# Editing a nanobody against a DNA repair methyltransferase

The target is methylated-DNA--protein-cysteine methyltransferase from Bacteroidota.

Target sequence: MAAPKKSSNRLQTIKPSGKSDSGFFEMVYEVARQIPKGRVTSYGAIANCLGTKLSARMVGWAMNGAHLVKPKVPAHRVVNRLGILSGKHHFTPAGEMERLLKKEGVKIKNDTVVDFKKLFWDPAVELGF

Starting nanobody, numbered sequentially along the chain: QVQLVESGGSLVQPGGSLRLSCAASGRTSSLGFMGWFRQAPGKEREFVAAIILSIGIINYADSAKGRFTLSRDNTKNTVYLQMNSLKPDDTAVYYCAADLDTDDDEPGEEDYYWGQGTQVTVSS

Predicted complex (target, then binder):
Amino acid sequence: MAAPKKSSNRLQTIKPSGKSDSGFFEMVYEVARQIPKGRVTSYGAIANCLGTKLSARMVGWAMNGAHLVKPKVPAHRVVNRLGILSGKHHFTPAGEMERLLKKEGVKIKNDTVVDFKKLFWDPAVELGF
Amino acid sequence: QVQLVESGGSLVQPGGSLRLSCAASGRTSSLGFMGWFRQAPGKEREFVAAIILSIGIINYADSAKGRFTLSRDNTKNTVYLQMNSLKPDDTAVYYCAADLDTDDDEPGEEDYYWGQGTQVTVSS
Repeated sequence: MAAPKKSSNRLQTIKPSGKSDSGFFEMVYEVARQIPKGRVTSYGAIANCLGTKLSARMVGWAMNGAHLVKPKVPAHRVVNRLGILSGKHHFTPAGEMERLLKKEGVKIKNDTVVDFKKLFWDPAVELGF
Repeated sequence: QVQLVESGGSLVQPGGSLRLSCAASGRTSSLGFMGWFRQAPGKEREFVAAIILSIGIINYADSAKGRFTLSRDNTKNTVYLQMNSLKPDDTAVYYCAADLDTDDDEPGEEDYYWGQGTQVTVSS
């Protein structure tokens, strides 16, 4: 289990230039791995944590590959800024994203995290940025 | 709105090479993402490779790493997928996908612009 402080060196070395540098994607996945069980964060919060040139949409584009990497990325813990399970279509079978969140004690209603503000985990705050 | 036109799909022998291209037209000034997905018969569409245009960062699926290379022209309206060392498992329809970089909308694959696809068949 990776502690947040062990991952900080990777978060500090993002190189957003050059087409052979995939550090951005690895940093998005590493931030997602730090989200505690039973908590959620947003695409925008991850983007904000990783740099001023980055957007929620860029983090979403990175998540296209999240299910294909090791160690496993808890992609079900990343939701949009309104707490909506907008990434649910990347999960198989249908309803799997909600099932994983409910298993962790997160309540979902109409594809939206109940008590989202209470369960929200801000990586910029939590990881010391 | 954005239109995407793929080309370059063909029948090739195992071990062969192909270069796919995707040209974007229309309202392309806000393009933020361009890339390739593929769908084999009976399988879900899967990510292959893409570039985040504003920062030039490229991501590859593990199945593509080391064999496929994504590149773009100077205008950033055209991306290419150079596919080397092709295997029968690479047989699929290859789709170009693009997304606009909008500041406060959340991501979703269903919101992408999609081309009509180009068939790649790797067979002896």

All structures here are predicted, and every effect on binding is computed from them rather than measured.

## Step 1: I57S

The edit I57S, in the binder's CDR2, gives a better predicted binder than the starting design and becomes the incumbent. The isoleucine lies against target F24, whereas the serine meets its helical neighbour F25. New contacts also form outside the CDRs: binder F37 with target N64, binder E44 with target T92, and binder F47 with target G65. Removing a branched side chain beside the target's phenylalanines may let more of the nanobody settle against the surface.

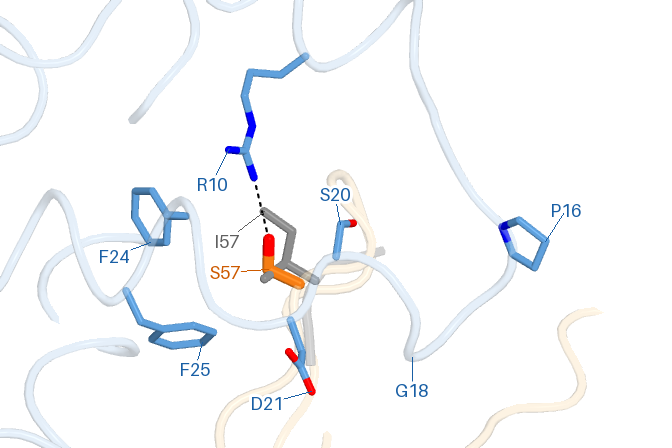
Binder edit I57S, with the old side chain in gray, the new one in orange, and target residues including D21, F24 and F25 in blue. Each close-up shows one of several predicted models, with close polar atoms joined by dashes; the discussion ignores those that don't recur across predictions.

## Step 2: D99F

With D99F in CDR3, the design ranks far lower than the incumbent. The aspartate forms a salt bridge with target R57 and rests against target W61, to which it also hydrogen bonds. Phenylalanine offers neither the charge nor the acceptor oxygens, and it needs much more room. The variant cannot be placed reliably on the target, so the model does not show which difference matters. D99 stays.

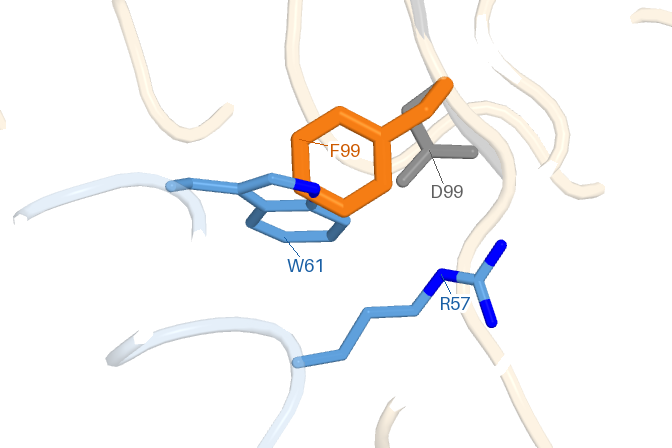
Binder edit D99F, laid onto the earlier design's pose, beside target R57 and W61.

## Step 3: D105E

Lengthening an acidic CDR3 side chain with D105E leaves the ranking about the same. The aspartate touches R81, in a target loop, and forms a salt bridge with it. The glutamate still touches that arginine but loses the salt bridge, while its backbone hydrogen bonds to the backbone of target R57. Binder F37 also leaves target N64. The gains and losses appear to cancel, and the incumbent is unchanged.

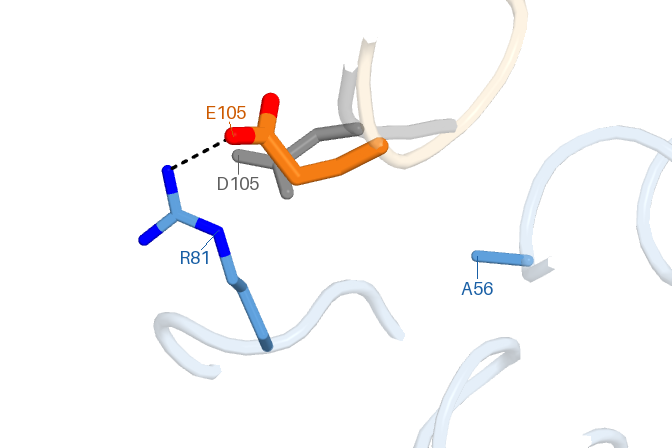
Binder edit D105E with target A56 and R81.

## Step 4: I52F

The CDR2 edit I52F makes a poorer predicted binder and is dropped. Both side chains contact the same hydrophobic patch of target F24, F25, M58 and W61, but the nanobody sits differently with phenylalanine. Binder F37 and F47 leave target N64 for target L68 and F25, respectively. Binder N59 gains a hydrogen bond to the backbone of target F24, and binder E44 loses target T92. The ring suits the patch chemically, but its size probably forces a less favorable fit elsewhere.

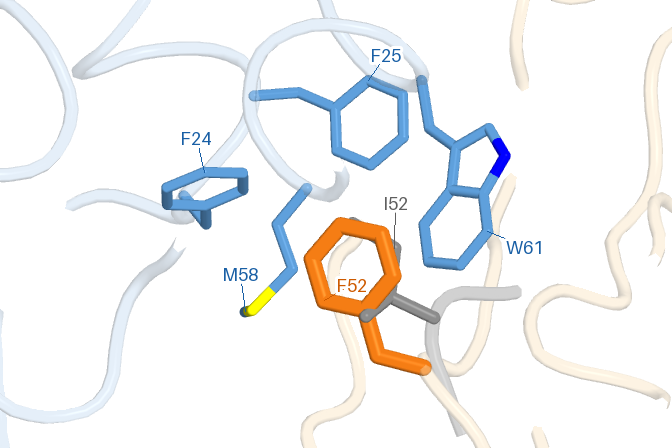
Binder edit I52F among target F24, F25, M58 and W61.

## Step 5: I52Y

At the same position, I52Y ranks far lower than the incumbent. Isoleucine nestles among target F24, F25, M58 and W61, while the tyrosine variant yields no dependable arrangement of the complex. A plausible reading is that tyrosine repeats the bulk of phenylalanine and adds a hydroxyl that is costly to bury among nonpolar groups. I52 is retained.

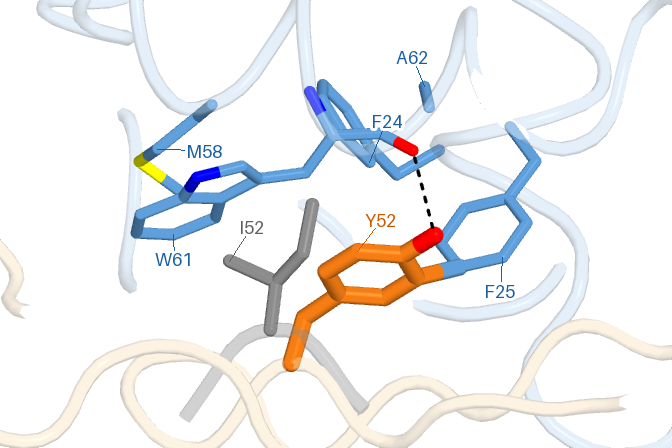
Binder edit I52Y with target F24, F25, M58, W61 and A62.

## Step 6: D99Y

Placing tyrosine in CDR3 through D99Y produces a far poorer predicted binder, so the incumbent stands. The ring leans on target R57 and W61, but the aspartate's salt bridge and hydrogen bond are gone. The backbone of binder L100 also loses its hydrogen bond to target R57, and binder F37 and F47 part from target N64. Together with step 2, this suggests that position 99 accommodates a large aromatic group badly, even with a tryptophan nearby.

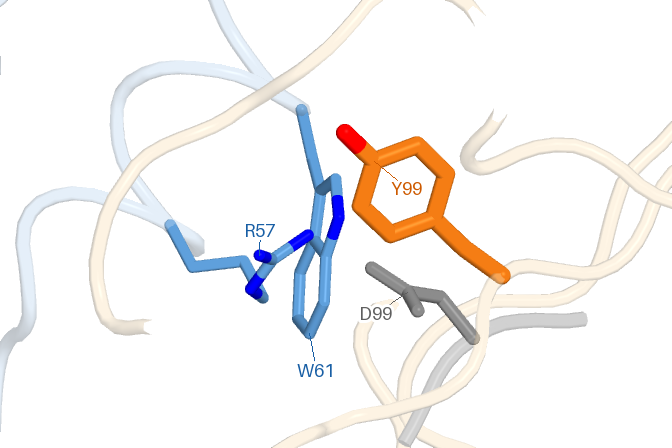
Binder edit D99Y next to target R57 and W61.

## Step 7: F33R

The design carrying F33R, in CDR1, ranks far lower and is set aside. Arginine touches target W61 just as phenylalanine does, but the binder moves, separating its F37 and F47 from target N64 and its E44 from target T92. Although arginine can stack with tryptophan, a flexible, charged side chain may support this orientation less well than a rigid aromatic ring.

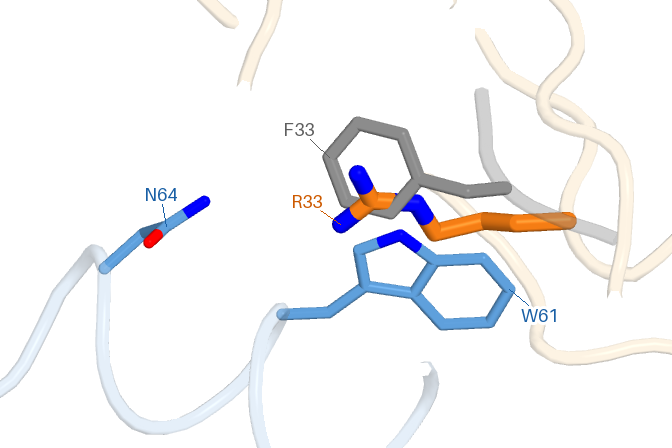
Binder edit F33R with target W61 and N64.

## Step 8: G56S

G56S, in CDR2, ranks higher and joins I57S in the incumbent. The glycine only grazes target G18, and the serine has no consistent partner on the target. The nanobody repositions, however: its N59 hydrogen bonds to the backbone of target F24 and F25, and its F47 reaches target F25. In exchange, binder F37 and F47 lose target N64, and binder I55 loses target F24. The benefit seems indirect, perhaps because serine restricts a loop that glycine leaves flexible.

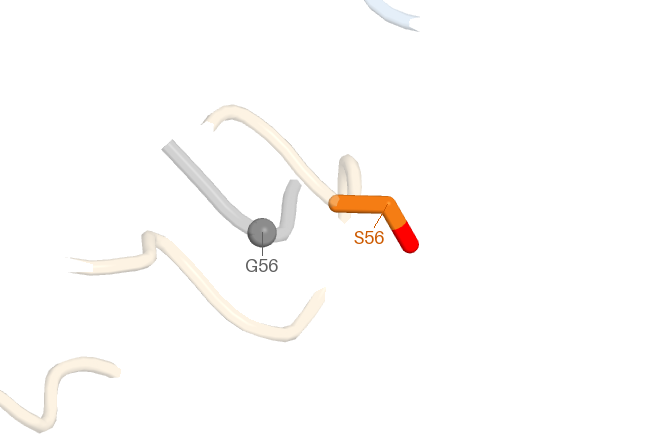
Binder edit G56S, with no target residue near enough to be drawn.

## Step 9: I58S, L100R and Y112E

This step combines I58S in CDR2 with L100R and Y112E in CDR3, and the result is a poorer predicted binder. Binder I58 brushes target S22, whereas serine finds no lasting contact. Binder L100 hydrogen bonds through its backbone to target R57, and its replacement puts a positive charge close to that positive residue. At binder position 112, glutamate keeps the contact with target W61 but lacks tyrosine's hydrogen bond to target N64.

The pose changes too. Among other rearrangements, binder I52 and D101 lose target W61 while binder F37 gains it. Charge repulsion is a reasonable suspect, but the effects of the edits cannot be separated. None is carried forward.

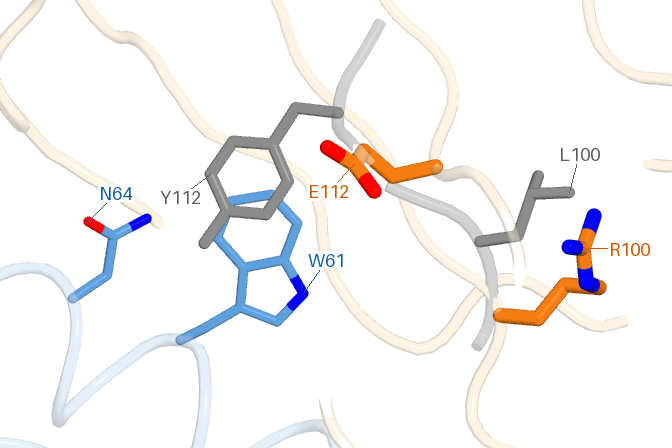
Binder edits Y112E and L100R, with target W61 and N64.

## Step 10: Y112F

Removing a CDR3 hydroxyl with Y112F gives a design that ranks about level with the incumbent. The ring remains against target W61, and a simple contact with target N64 replaces the hydrogen bond to it. Binder D104 gains a salt bridge with target R57. Either the hydroxyl contributes little or the new interactions make up for it. The incumbent keeps Y112.

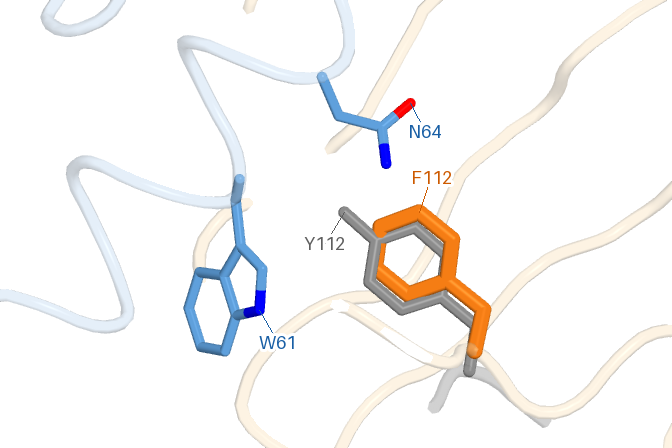
Binder edit Y112F beside target W61 and N64.

## Step 11: D99S

The CDR3 edit D99S is neither a better nor a poorer predicted binder to any clear degree, and it is not adopted. Serine preserves the contact and hydrogen bond with target W61. The salt bridge to target R57 disappears, as does the bond from the backbone of binder L100 to that arginine. The charge therefore looks dispensable in this background. The aromatic edits at position 99 more likely suffer from their bulk, from losing the hydrogen bond to target W61, or from both.

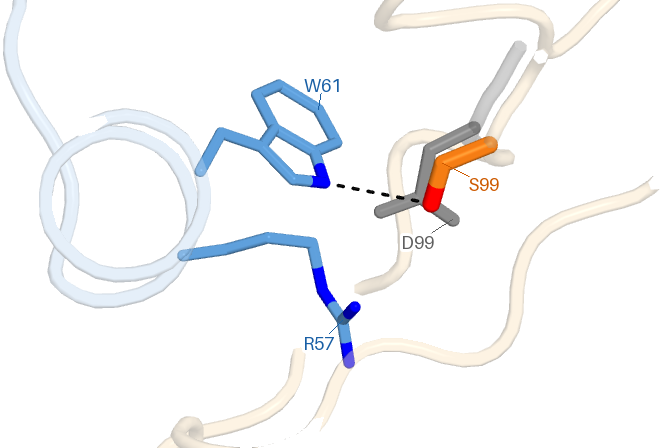
Binder edit D99S with target R57 and W61.

## Step 12: F33Y, D105E and G108N

Made together, F33Y in CDR1 and D105E and G108N in CDR3 give a better predicted binder, and all three enter the incumbent. Binder Y33 keeps an aromatic ring against target W61. Binder N108 makes glancing contact with target H89, where glycine has no regular partner.

The contacts change most at binder position 105. The aspartate, by now paired with target R57, gives way to a glutamate that lies against target Y43, A56, N80 and R81, forming a salt bridge with R81 and a hydrogen bond to its backbone. As the nanobody shifts, its I55 gains target F24 and L54 and its S57 gains target F25. Binder E44, E46 and F47 lose interactions with target T92, L68 and F25, respectively.

Glutamate's longer reach may help, but D105E alone is neutral in the earlier background of step 3, so the gain can only be assigned to the combination.

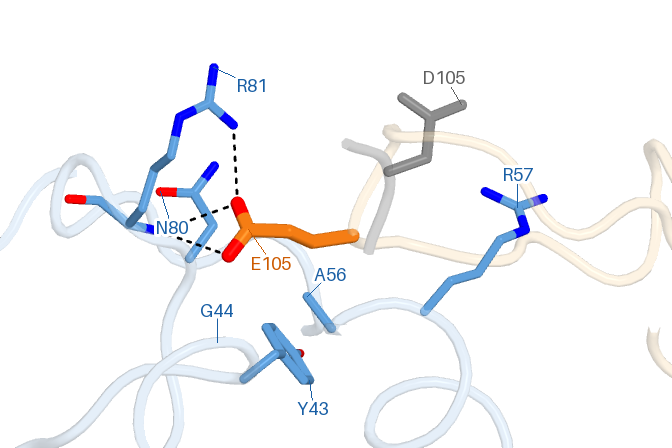
Binder edit D105E among target Y43, G44, A56, R57, N80 and R81.

## Step 13: G32E

With G32E in CDR1, the ranking is essentially unchanged. Glycine lies at the edge of contact with target W61, while glutamate reaches both W61 and target M58. Any benefit from the added contact may be offset by bringing a charge near nonpolar side chains. G32 remains in the incumbent.

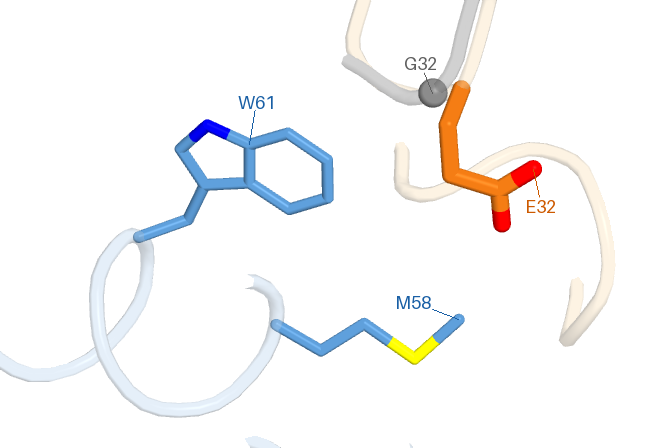
Binder edit G32E near target M58 and W61.

## Step 14: G32Y

Tyrosine at the same position, G32Y, ranks lower and is discarded. It turns glycine's faint touch on target W61 into a full contact, so the contacts do not explain the decline. Since glutamate is tolerated, the position does not seem to require glycine, though a rigid ring may be harder for the loop to accommodate.

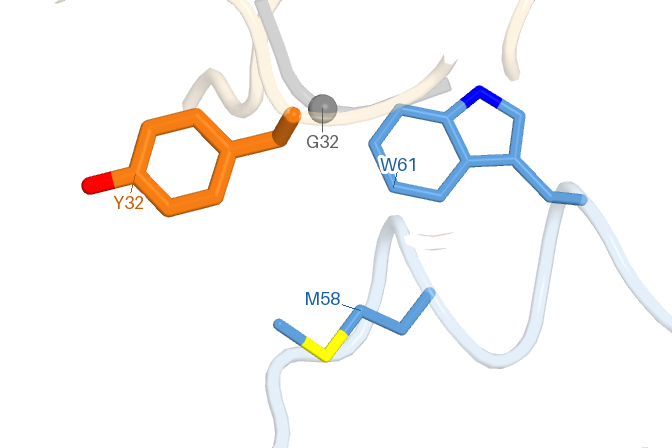
Binder edit G32Y with target M58 and W61.

## Step 15: S57I

S57I restores the starting residue in CDR2 and makes a far poorer predicted binder. Serine touches target F25. Isoleucine touches both target F24 and F25, but binder I55 loses its own contact with F24, suggesting that the two isoleucines compete for space. The result agrees with step 1: serine is preferred here in both backgrounds, despite the hydrophobic surface opposite. S57 stays.

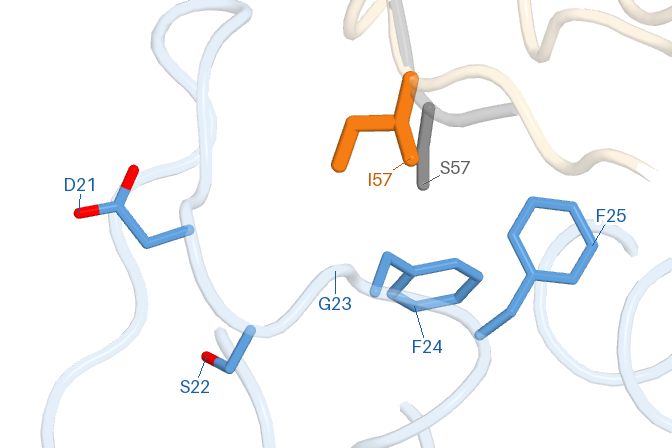
Binder edit S57I alongside target D21, S22, G23, F24 and F25.

## Step 16: I55W

Enlarging a CDR2 side chain with I55W gives a design that ranks far lower than the incumbent. Isoleucine rests on target F24 and L54. Tryptophan keeps these partners and extends to target L11, I14, M27 and M58, yet over in CDR3, binder E105 loses its salt bridge with target R81. Fitting the large ring may disturb the rest of the interface by more than its extra contact repays. The edit is not kept.

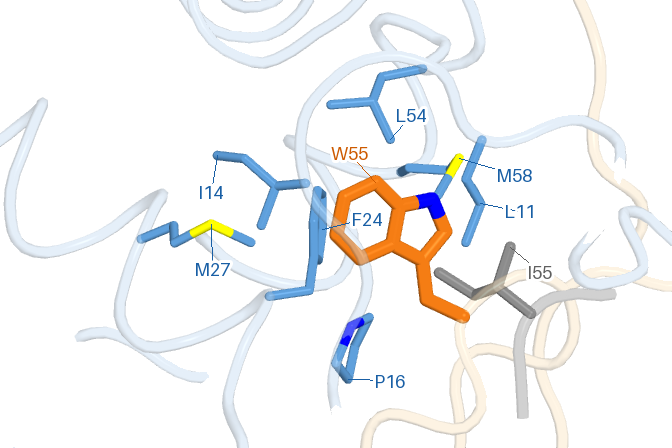
Binder edit I55W with target residues including L11, I14, F24, M27, L54 and M58.

## The resulting design

The best design overall is the incumbent from step 12. It carries F33Y, G56S, I57S, D105E and G108N, ranks far higher than the starting nanobody, and has a confidently predicted interface.

Final sequence: QVQLVESGGSLVQPGGSLRLSCAASGRTSSLGYMGWFRQAPGKEREFVAAIILSISSINYADSAKGRFTLSRDNTKNTVYLQMNSLKPDDTAVYYCAADLDTDDEEPNEEDYYWGQGTQVTVSS

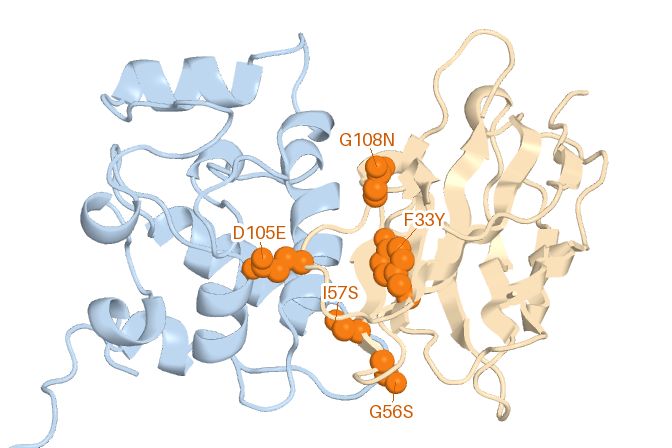
The whole final complex, with the target in pale blue, the binder in pale orange, and side chains that differ from the start as orange spheres.

## What this target wants from a binder

The predictions favor a binder centered on the helical surface around target W61 and R57. Binder Y33, I52, D99, D101 and P107 gather around the tryptophan, while binder D99, T102 and the backbones of L100 and D104 make polar interactions with the arginine. Binder position 33 does best with an aromatic ring. Position 99 suits a small hydrogen-bonding residue, either aspartate or serine, and position 112 accepts tyrosine or phenylalanine near target N64.

Around target F24 and F25, the predictions favor modest side chains in CDR2: isoleucine at 52 and 55, and serine at 56 and 57. Binder N59 adds contact with target F25, and binder I58 pairs backbone to backbone with target D21. In CDR3, E105 reaches target R81 and E106 hydrogen bonds to target S86, although glutamate at 105 shows a gain only in the company of Y33 and N108.

The predictions disfavor aromatic bulk at binder positions 32, 52, 55 and 99, isoleucine at 57, and arginine at 33. A positive charge beside target R57 is also suspect, though it is tested only alongside other edits. Larger side chains often touch more of this target without improving predicted binding, and the favored ones appear to be those that let the CDRs fit the surface together.